Substitutions in a minibinder designed against YgiN

The target was the bacterial quinol monooxygenase YgiN.

Target sequence: MIKVIAKSFPKEGKVENILELSKELVKETLKENGCIKYEMYQDIKDPNVLIMIEEWETIEDLNSHMASEHFKRIVPKIGEYREKDSEISVCKKLI

Starting minibinder sequence: MSEAQKKAREIAEEIMKESPDASLSEFRELMRSRIQVELPDVDEEIKAELLKDHVENYGTDEDLKKALQ

Folding the sequences together gives this model.
């Protein structure tokens, strides 16, 4: 089981633009084999911090996700609305 | 060539084959996503340099893109 935590930093006033694109990304991603969890959260104290929480059965499933049509189409569009590069942590479960 | 350099080259080639019409910004986003996931144990400064190098050469690799099609 692979856990991914991706923190994104939208440009001023662009949170909703990312959310709209993310709705389709989440919908298609949840159909993928090996996708256990794919959910977006907003930091309670800082509304300009968005966090995607992902769980994948295998690293191969995560690699397939990044090669998917919906990833390659949508993720670059989301990137246009970021102030800076996202912070991505790829984790194995310890406890 | 280091293992990180070899892997980054493989990633760039795969992106160019799978997304031959990607703009520079689209290539950068796809490349960075792959680097961050597939090279998690590589130092962040090294990953940033690898990304920069491949992004800077993306437009000049047109012949490589054609060969991978």

All structures and binding outcomes reported here were predicted by computation, and none was measured.

The first mutant carried E29→V in helix 2 of the starting binder, which served as the initial lead. E29 lay against V75 and P76 in a target helix and formed a salt bridge with R82 in a target loop. Predicted binding was much weaker, and the substitution was dropped. The mutant could not be placed on the target with confidence. Valine is short and uncharged, so it probably could neither span the distance covered by glutamate nor pair with the arginine.

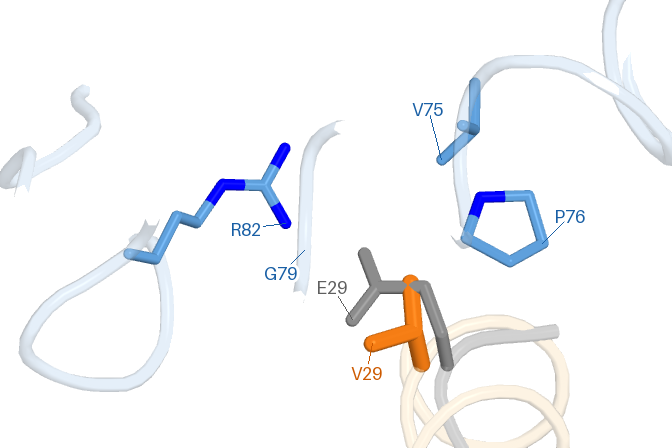
E29→V beside target V75, P76, G79 and R82, with the old side chain in gray, the new one in orange and target residues in blue. Dashes in these pictures mark polar contacts in a single prediction; the description keeps to bonds found in a majority of the models.

The next mutant combined S19→Y + E26→F. S19, in a binder loop, only grazed target K72, while E26, in helix 2, rested on target P76. The pair made predicted binding much weaker and was not retained. No reliable bound arrangement emerged. Two large aromatic rings may have crowded the target helix bearing K72 and P76, although their separate effects could not be distinguished.

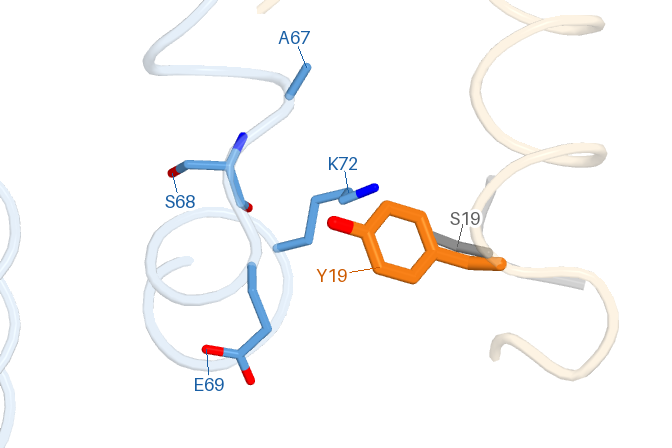
S19→Y laid onto the earlier design's pose, near target A67, S68, E69 and K72.

E26→A + R34→I altered two positions in helix 2 of the binder, where E26 contacted target P76 and R34 lay against target M66. This mutant was predicted to bind much more weakly, so the starting design remained the lead. Its position on the target was uncertain. Both substitutions replaced a long, charged side chain with a shorter nonpolar one, and this mutant alone did not show which was responsible.

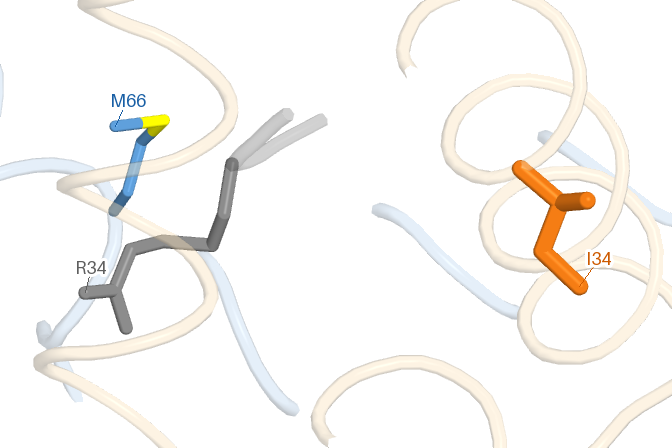
R34→I laid onto the earlier design's pose, next to target M66.

In E18→L + E38→D, the first substitution fell in binder helix 1, where E18 formed a salt bridge with target K72. The second shortened E38, a helix 2 residue in marginal contact with target N63 and M66. Predicted binding was far weaker, and neither substitution was kept. The model gave no dependable complex. Loss of the charge pair with K72 was a plausible cause, but aspartate is also less favorable in a helix than glutamate and could have contributed.

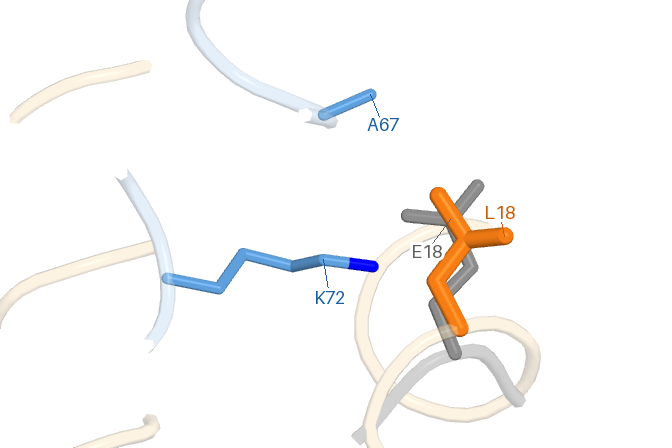
E18→L laid onto the earlier design's pose, near target A67 and K72.

E26→A was then examined alone, trimming the binder glutamate that rested on target P76 to a methyl group. Predicted binding was stronger, and this mutant became the current lead. A26 still contacted P76. Alanine favors helices and probably let helix 2 sit close to the proline ring without holding a charge against a nonpolar surface. The result also pointed to R34→I as the likely source of the loss in the earlier E26→A + R34→I mutant.

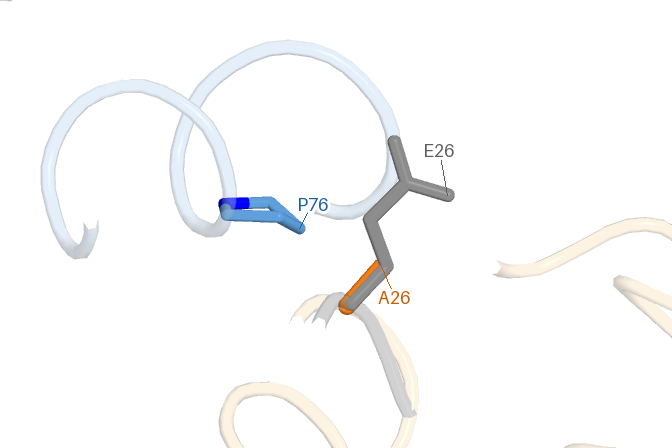
E26→A next to target P76.

A26→L placed a larger nonpolar side chain at the same binder position, where the lead's alanine touched target P76. The mutant showed much weaker predicted binding, and alanine was retained. No trustworthy placement was obtained. Space beside P76 appeared to be limited: alanine fitted and the flexible glutamate could presumably turn toward solvent, whereas branched leucine may have obstructed the approach. The same explanation would fit the earlier mutant containing F26.

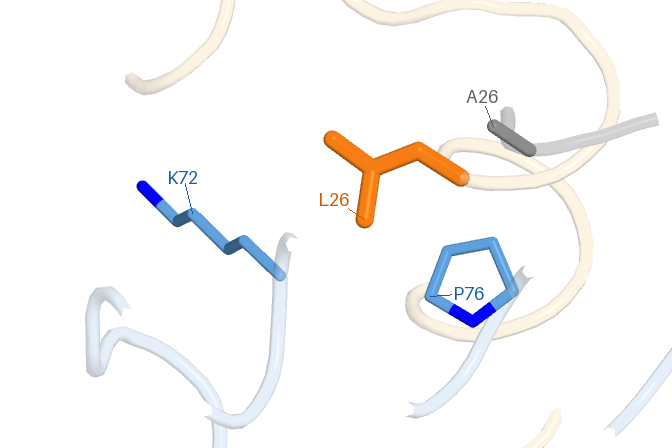
A26→L near target K72 and P76.

V37→Q changed a helix 2 residue of the binder that sat against L62 and M66 in a target helix and V90 in a target strand. Predicted binding became much weaker, leaving the current lead in place. The binding geometry could not be established with confidence. These target residues form a hydrophobic patch, where a longer side chain ending in an amide would probably find little room and few hydrogen-bonding partners.

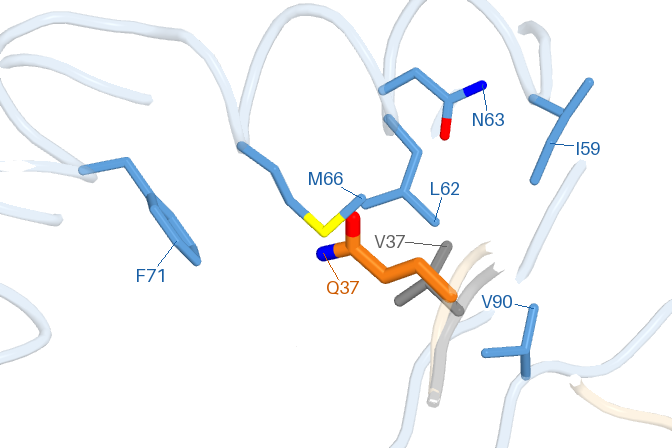
V37→Q laid onto the earlier design's pose, among target I59, L62, N63, M66, F71 and V90.

D53→E lengthened an acidic residue in binder helix 3 that had no persistent contact with the target. Predicted binding was essentially unchanged, and the substitution was not adopted. E53 likewise made no lasting contact, as might be expected of a charge-preserving change away from the interface.

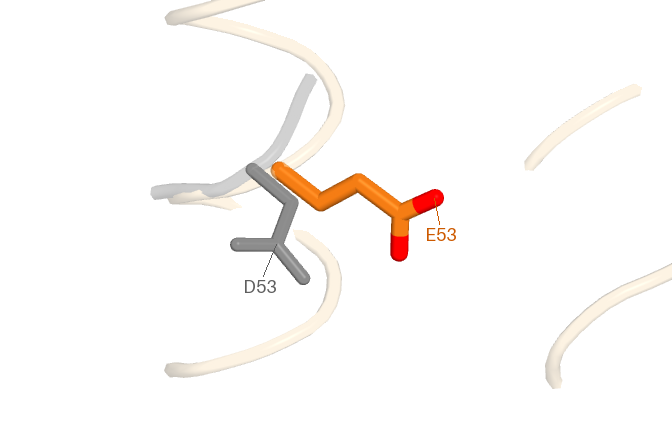
D53→E, with no target residue close enough to be drawn.

E29→D kept the negative charge of the binder residue that contacted target V75, P76 and R82, but removed one methylene group. The result was much weaker predicted binding, so E29 stayed. The mutant lacked a well-defined position on the target. Taken with E29→V, this suggested that charge alone was insufficient and that glutamate's length was needed to lie across V75 and P76 while reaching R82.

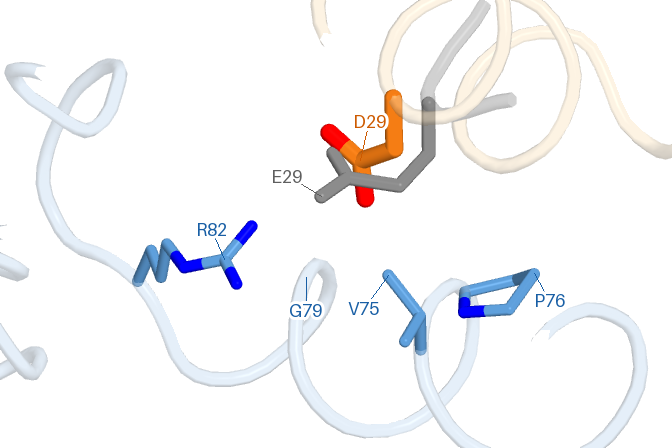
E29→D beside target V75, P76, G79 and R82.

S33→W introduced a large aromatic side chain into binder helix 2, at a position where serine touched only target F71. Predicted binding was stronger, and the mutant, carrying A26 and W33, became the current lead. The tryptophan kept the contact with F71 and also reached M66 and the target strand residues V4, A6 and I88. It appeared to fill a hydrophobic pocket between the target's helices and sheet that serine had left largely empty.

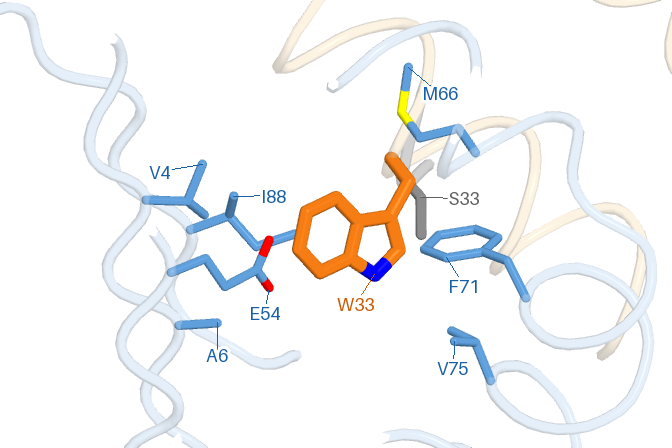
S33→W among target V4, A6, E54, M66, F71, V75 and I88.

R34→Q replaced the neighboring binder arginine, which lay against target M66, with a shorter, neutral side chain. This made predicted binding much weaker, and it was not carried forward. Q34 still contacted M66, and binder V37 gained a contact with target I59, so the contacts did not explain the loss. Arginine's length or positive charge may have mattered, which would also agree with the earlier mutant containing I34.

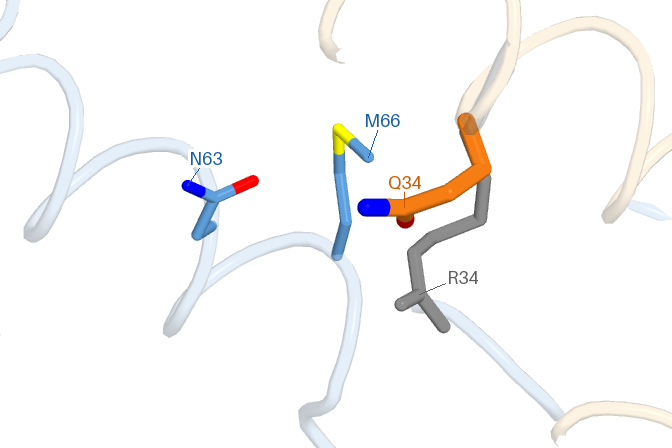
R34→Q near target N63 and M66.

The next mutant was E38→Q + K66→E. Binder E38 made only slight contact with target N63 and M66, and K66, in binder helix 4, had no steady contact with the target. Together the substitutions gave stronger predicted binding, and both joined A26 and W33 in the current lead. Q38 settled against N63 and formed a hydrogen bond with it, while binder E66 stayed off the interface. An amide can both donate and accept hydrogen bonds, making glutamine a suitable partner for asparagine. Neither substitution was tested alone, however, and an electrostatic contribution from the charge reversal could not be excluded.

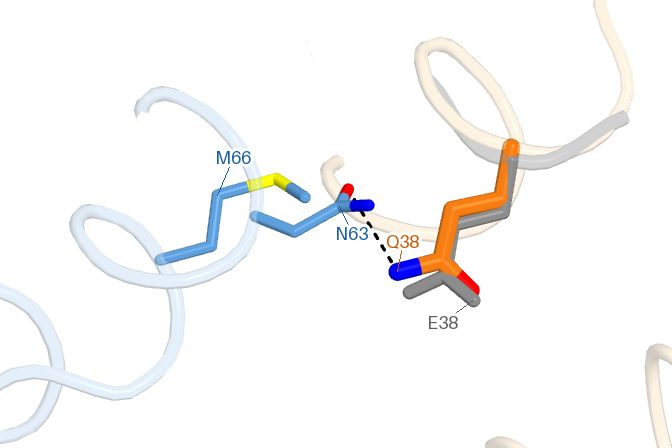
E38→Q near target N63 and M66.

K7→R + I46→V made conservative changes in binder helices 1 and 3, at positions with no sustained target contact. Predicted binding stayed about the same, and the current lead was kept. Neither new residue engaged the target. Binder Q38 picked up a contact with target M66, but this small adjustment brought no evident benefit.

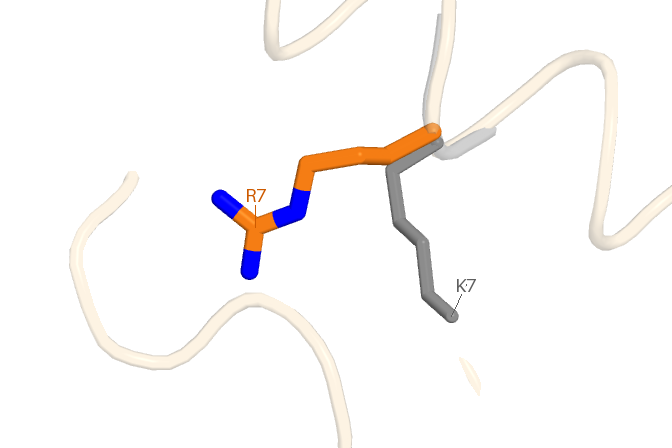
K7→R, with no target residue near enough to be shown.

R28→D reversed the charge of a helix 2 residue of the binder that formed a salt bridge with D85 in a target loop. Predicted binding was weaker, and R28 was retained. D28 made no steady target contact. Binder R32 also lost its hydrogen bonds to target S86, and Q38 no longer lay snugly against target N63, although binder Q36 gained a hydrogen bond to the backbone of target I88. Replacing an attractive charge pair with two acidic residues probably shifted the helix relative to the loop.

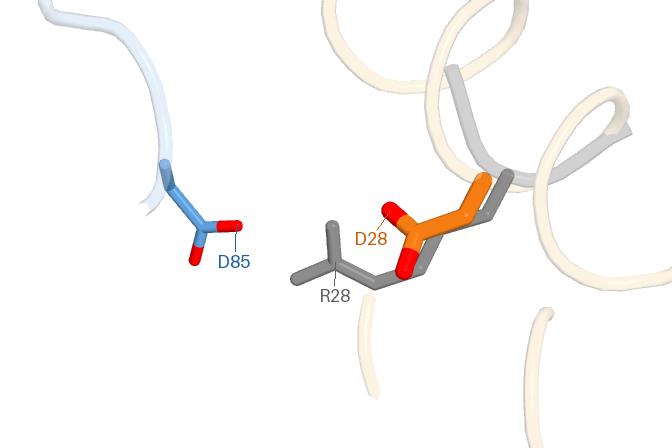
R28→D near target D85.

R32→N altered the binder arginine one helical turn further along. R32 lay against target D85, formed a salt bridge with it, and hydrogen-bonded to both the backbone and side chain of target S86. The mutant was predicted to bind more weakly and was set aside. N32 only brushed target D85, S86 and I88, and binder Q38 lost its close fit against target N63. Asparagine presumably lacked the reach, charge and multiple hydrogen-bond donors that allowed arginine to engage both loop residues.

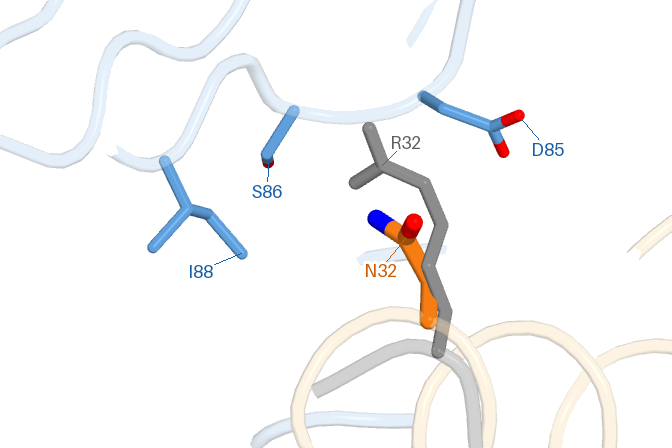
R32→N near target D85, S86 and I88.

V37→L enlarged the binder valine while keeping it nonpolar. In the current lead, V37 contacted target I59, L62 and M66. Predicted binding was far weaker, so valine remained. L37 touched L62, M66 and V90 but not I59, an exchange that did not by itself account for so large a loss. Because glutamine had also weakened predicted binding here, the site probably required valine's compact shape, and hydrophobicity alone was not enough.

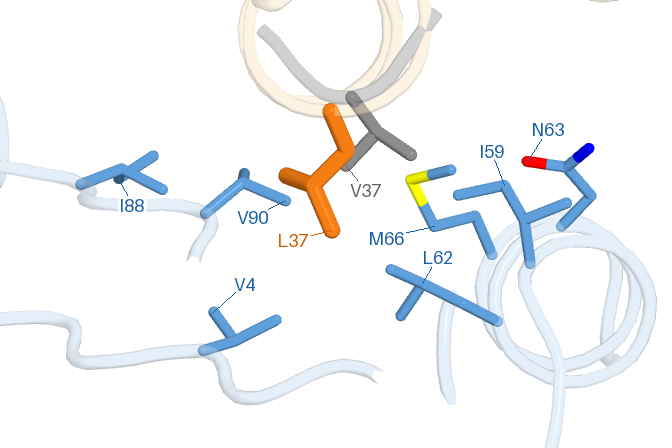
V37→L among target V4, I59, L62, N63, M66, I88 and V90.

K7→R was next made by itself, at the binder helix 1 position where lysine had no regular contact with the target. There was no appreciable change in predicted binding, and the lead kept K7. R7 remained clear of the target, and binder Q38 again gained a contact with target M66. The resemblance to K7→R + I46→V suggested that both substitutions were close to neutral.

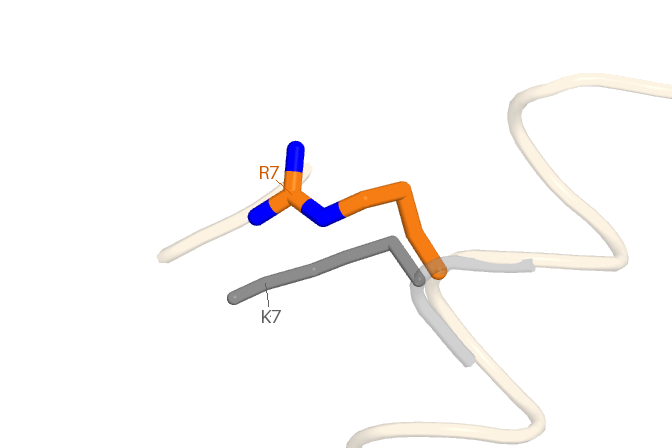
K7→R alone, with no target residue within drawing range.

S19→E put a negative charge in the binder loop, where serine made only glancing contact with target K72. Predicted binding was comparable to that of the current lead, and the substitution was not taken up. E19 lay against K72 and formed a salt bridge with it. The new pair may have added little because K72 already had a partner in binder E18, and because water weakens exposed charge interactions.

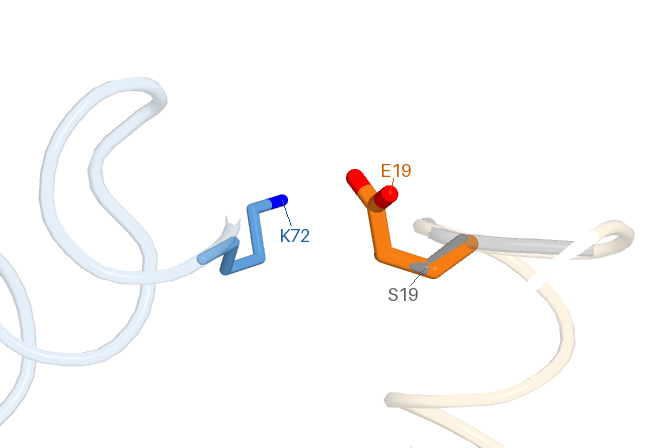
S19→E next to target K72.

R34→Y + Q38→M changed two binder residues one turn apart in helix 2. R34 contacted target M66, while Q38 lay against target N63 and hydrogen-bonded to it. Predicted binding was much weaker, and both substitutions were discarded. The mutant had no reliably modelled position on the target. Methionine could not reproduce the amide's hydrogen bond, and every mutant lacking R34 had shown much weaker predicted binding, so either substitution or both could have been responsible.

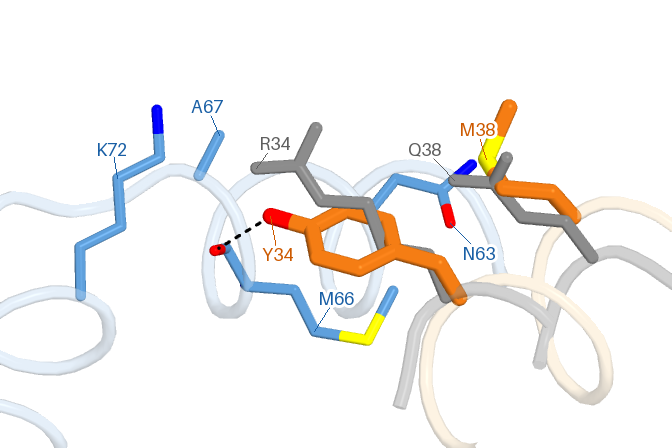
R34→Y + Q38→M near target N63, M66, A67 and K72.

The best design overall carried E26→A + S33→W + E38→Q + K66→E. Its predicted binding was much stronger than that of the starting design, and its interface was modelled with confidence.

Final minibinder sequence: MSEAQKKAREIAEEIMKESPDASLSAFRELMRWRIQVQLPDVDEEIKAELLKDHVENYGTDEDLKEALQ

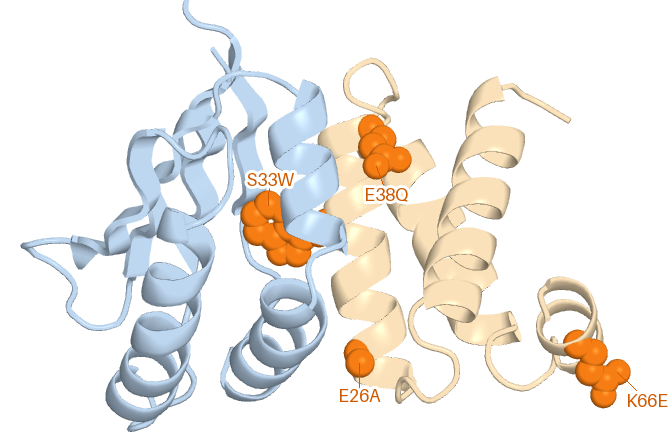
The whole final complex, with the target in pale blue, the binder in pale orange and side chains that differ from the start as orange spheres.

Overall, the predictions favored an interface carried by binder helix 2, with nonpolar side chains matched closely to the available space. Position 33 accommodated a large tryptophan in the pocket lined by target V4, A6, M66, F71 and I88. Position 26 favored a small alanine against target P76, and position 37 a compact valine against target I59, L62 and M66. Binder L30, on target F71, K72 and P76, and binder Q36, on target I88, completed this surface but were never varied.

Around this center, the predictions favored long charged or polar side chains on the binder: E29 paired with target R82, R28 and R32 with the target loop at D85 and S86, and R34 lying on target M66. Binder Q38 against target N63 and binder E18 against target K72 also belonged to the favored design, although those positions were only tested in double mutants. The changes to avoid for predicted binding were bulky residues at position 26, longer residues at 37, shortening of E29 or R32, an acidic residue at 28, and replacement of R34. Conservative changes away from the interface and a second salt bridge to target K72 offered no predicted gain.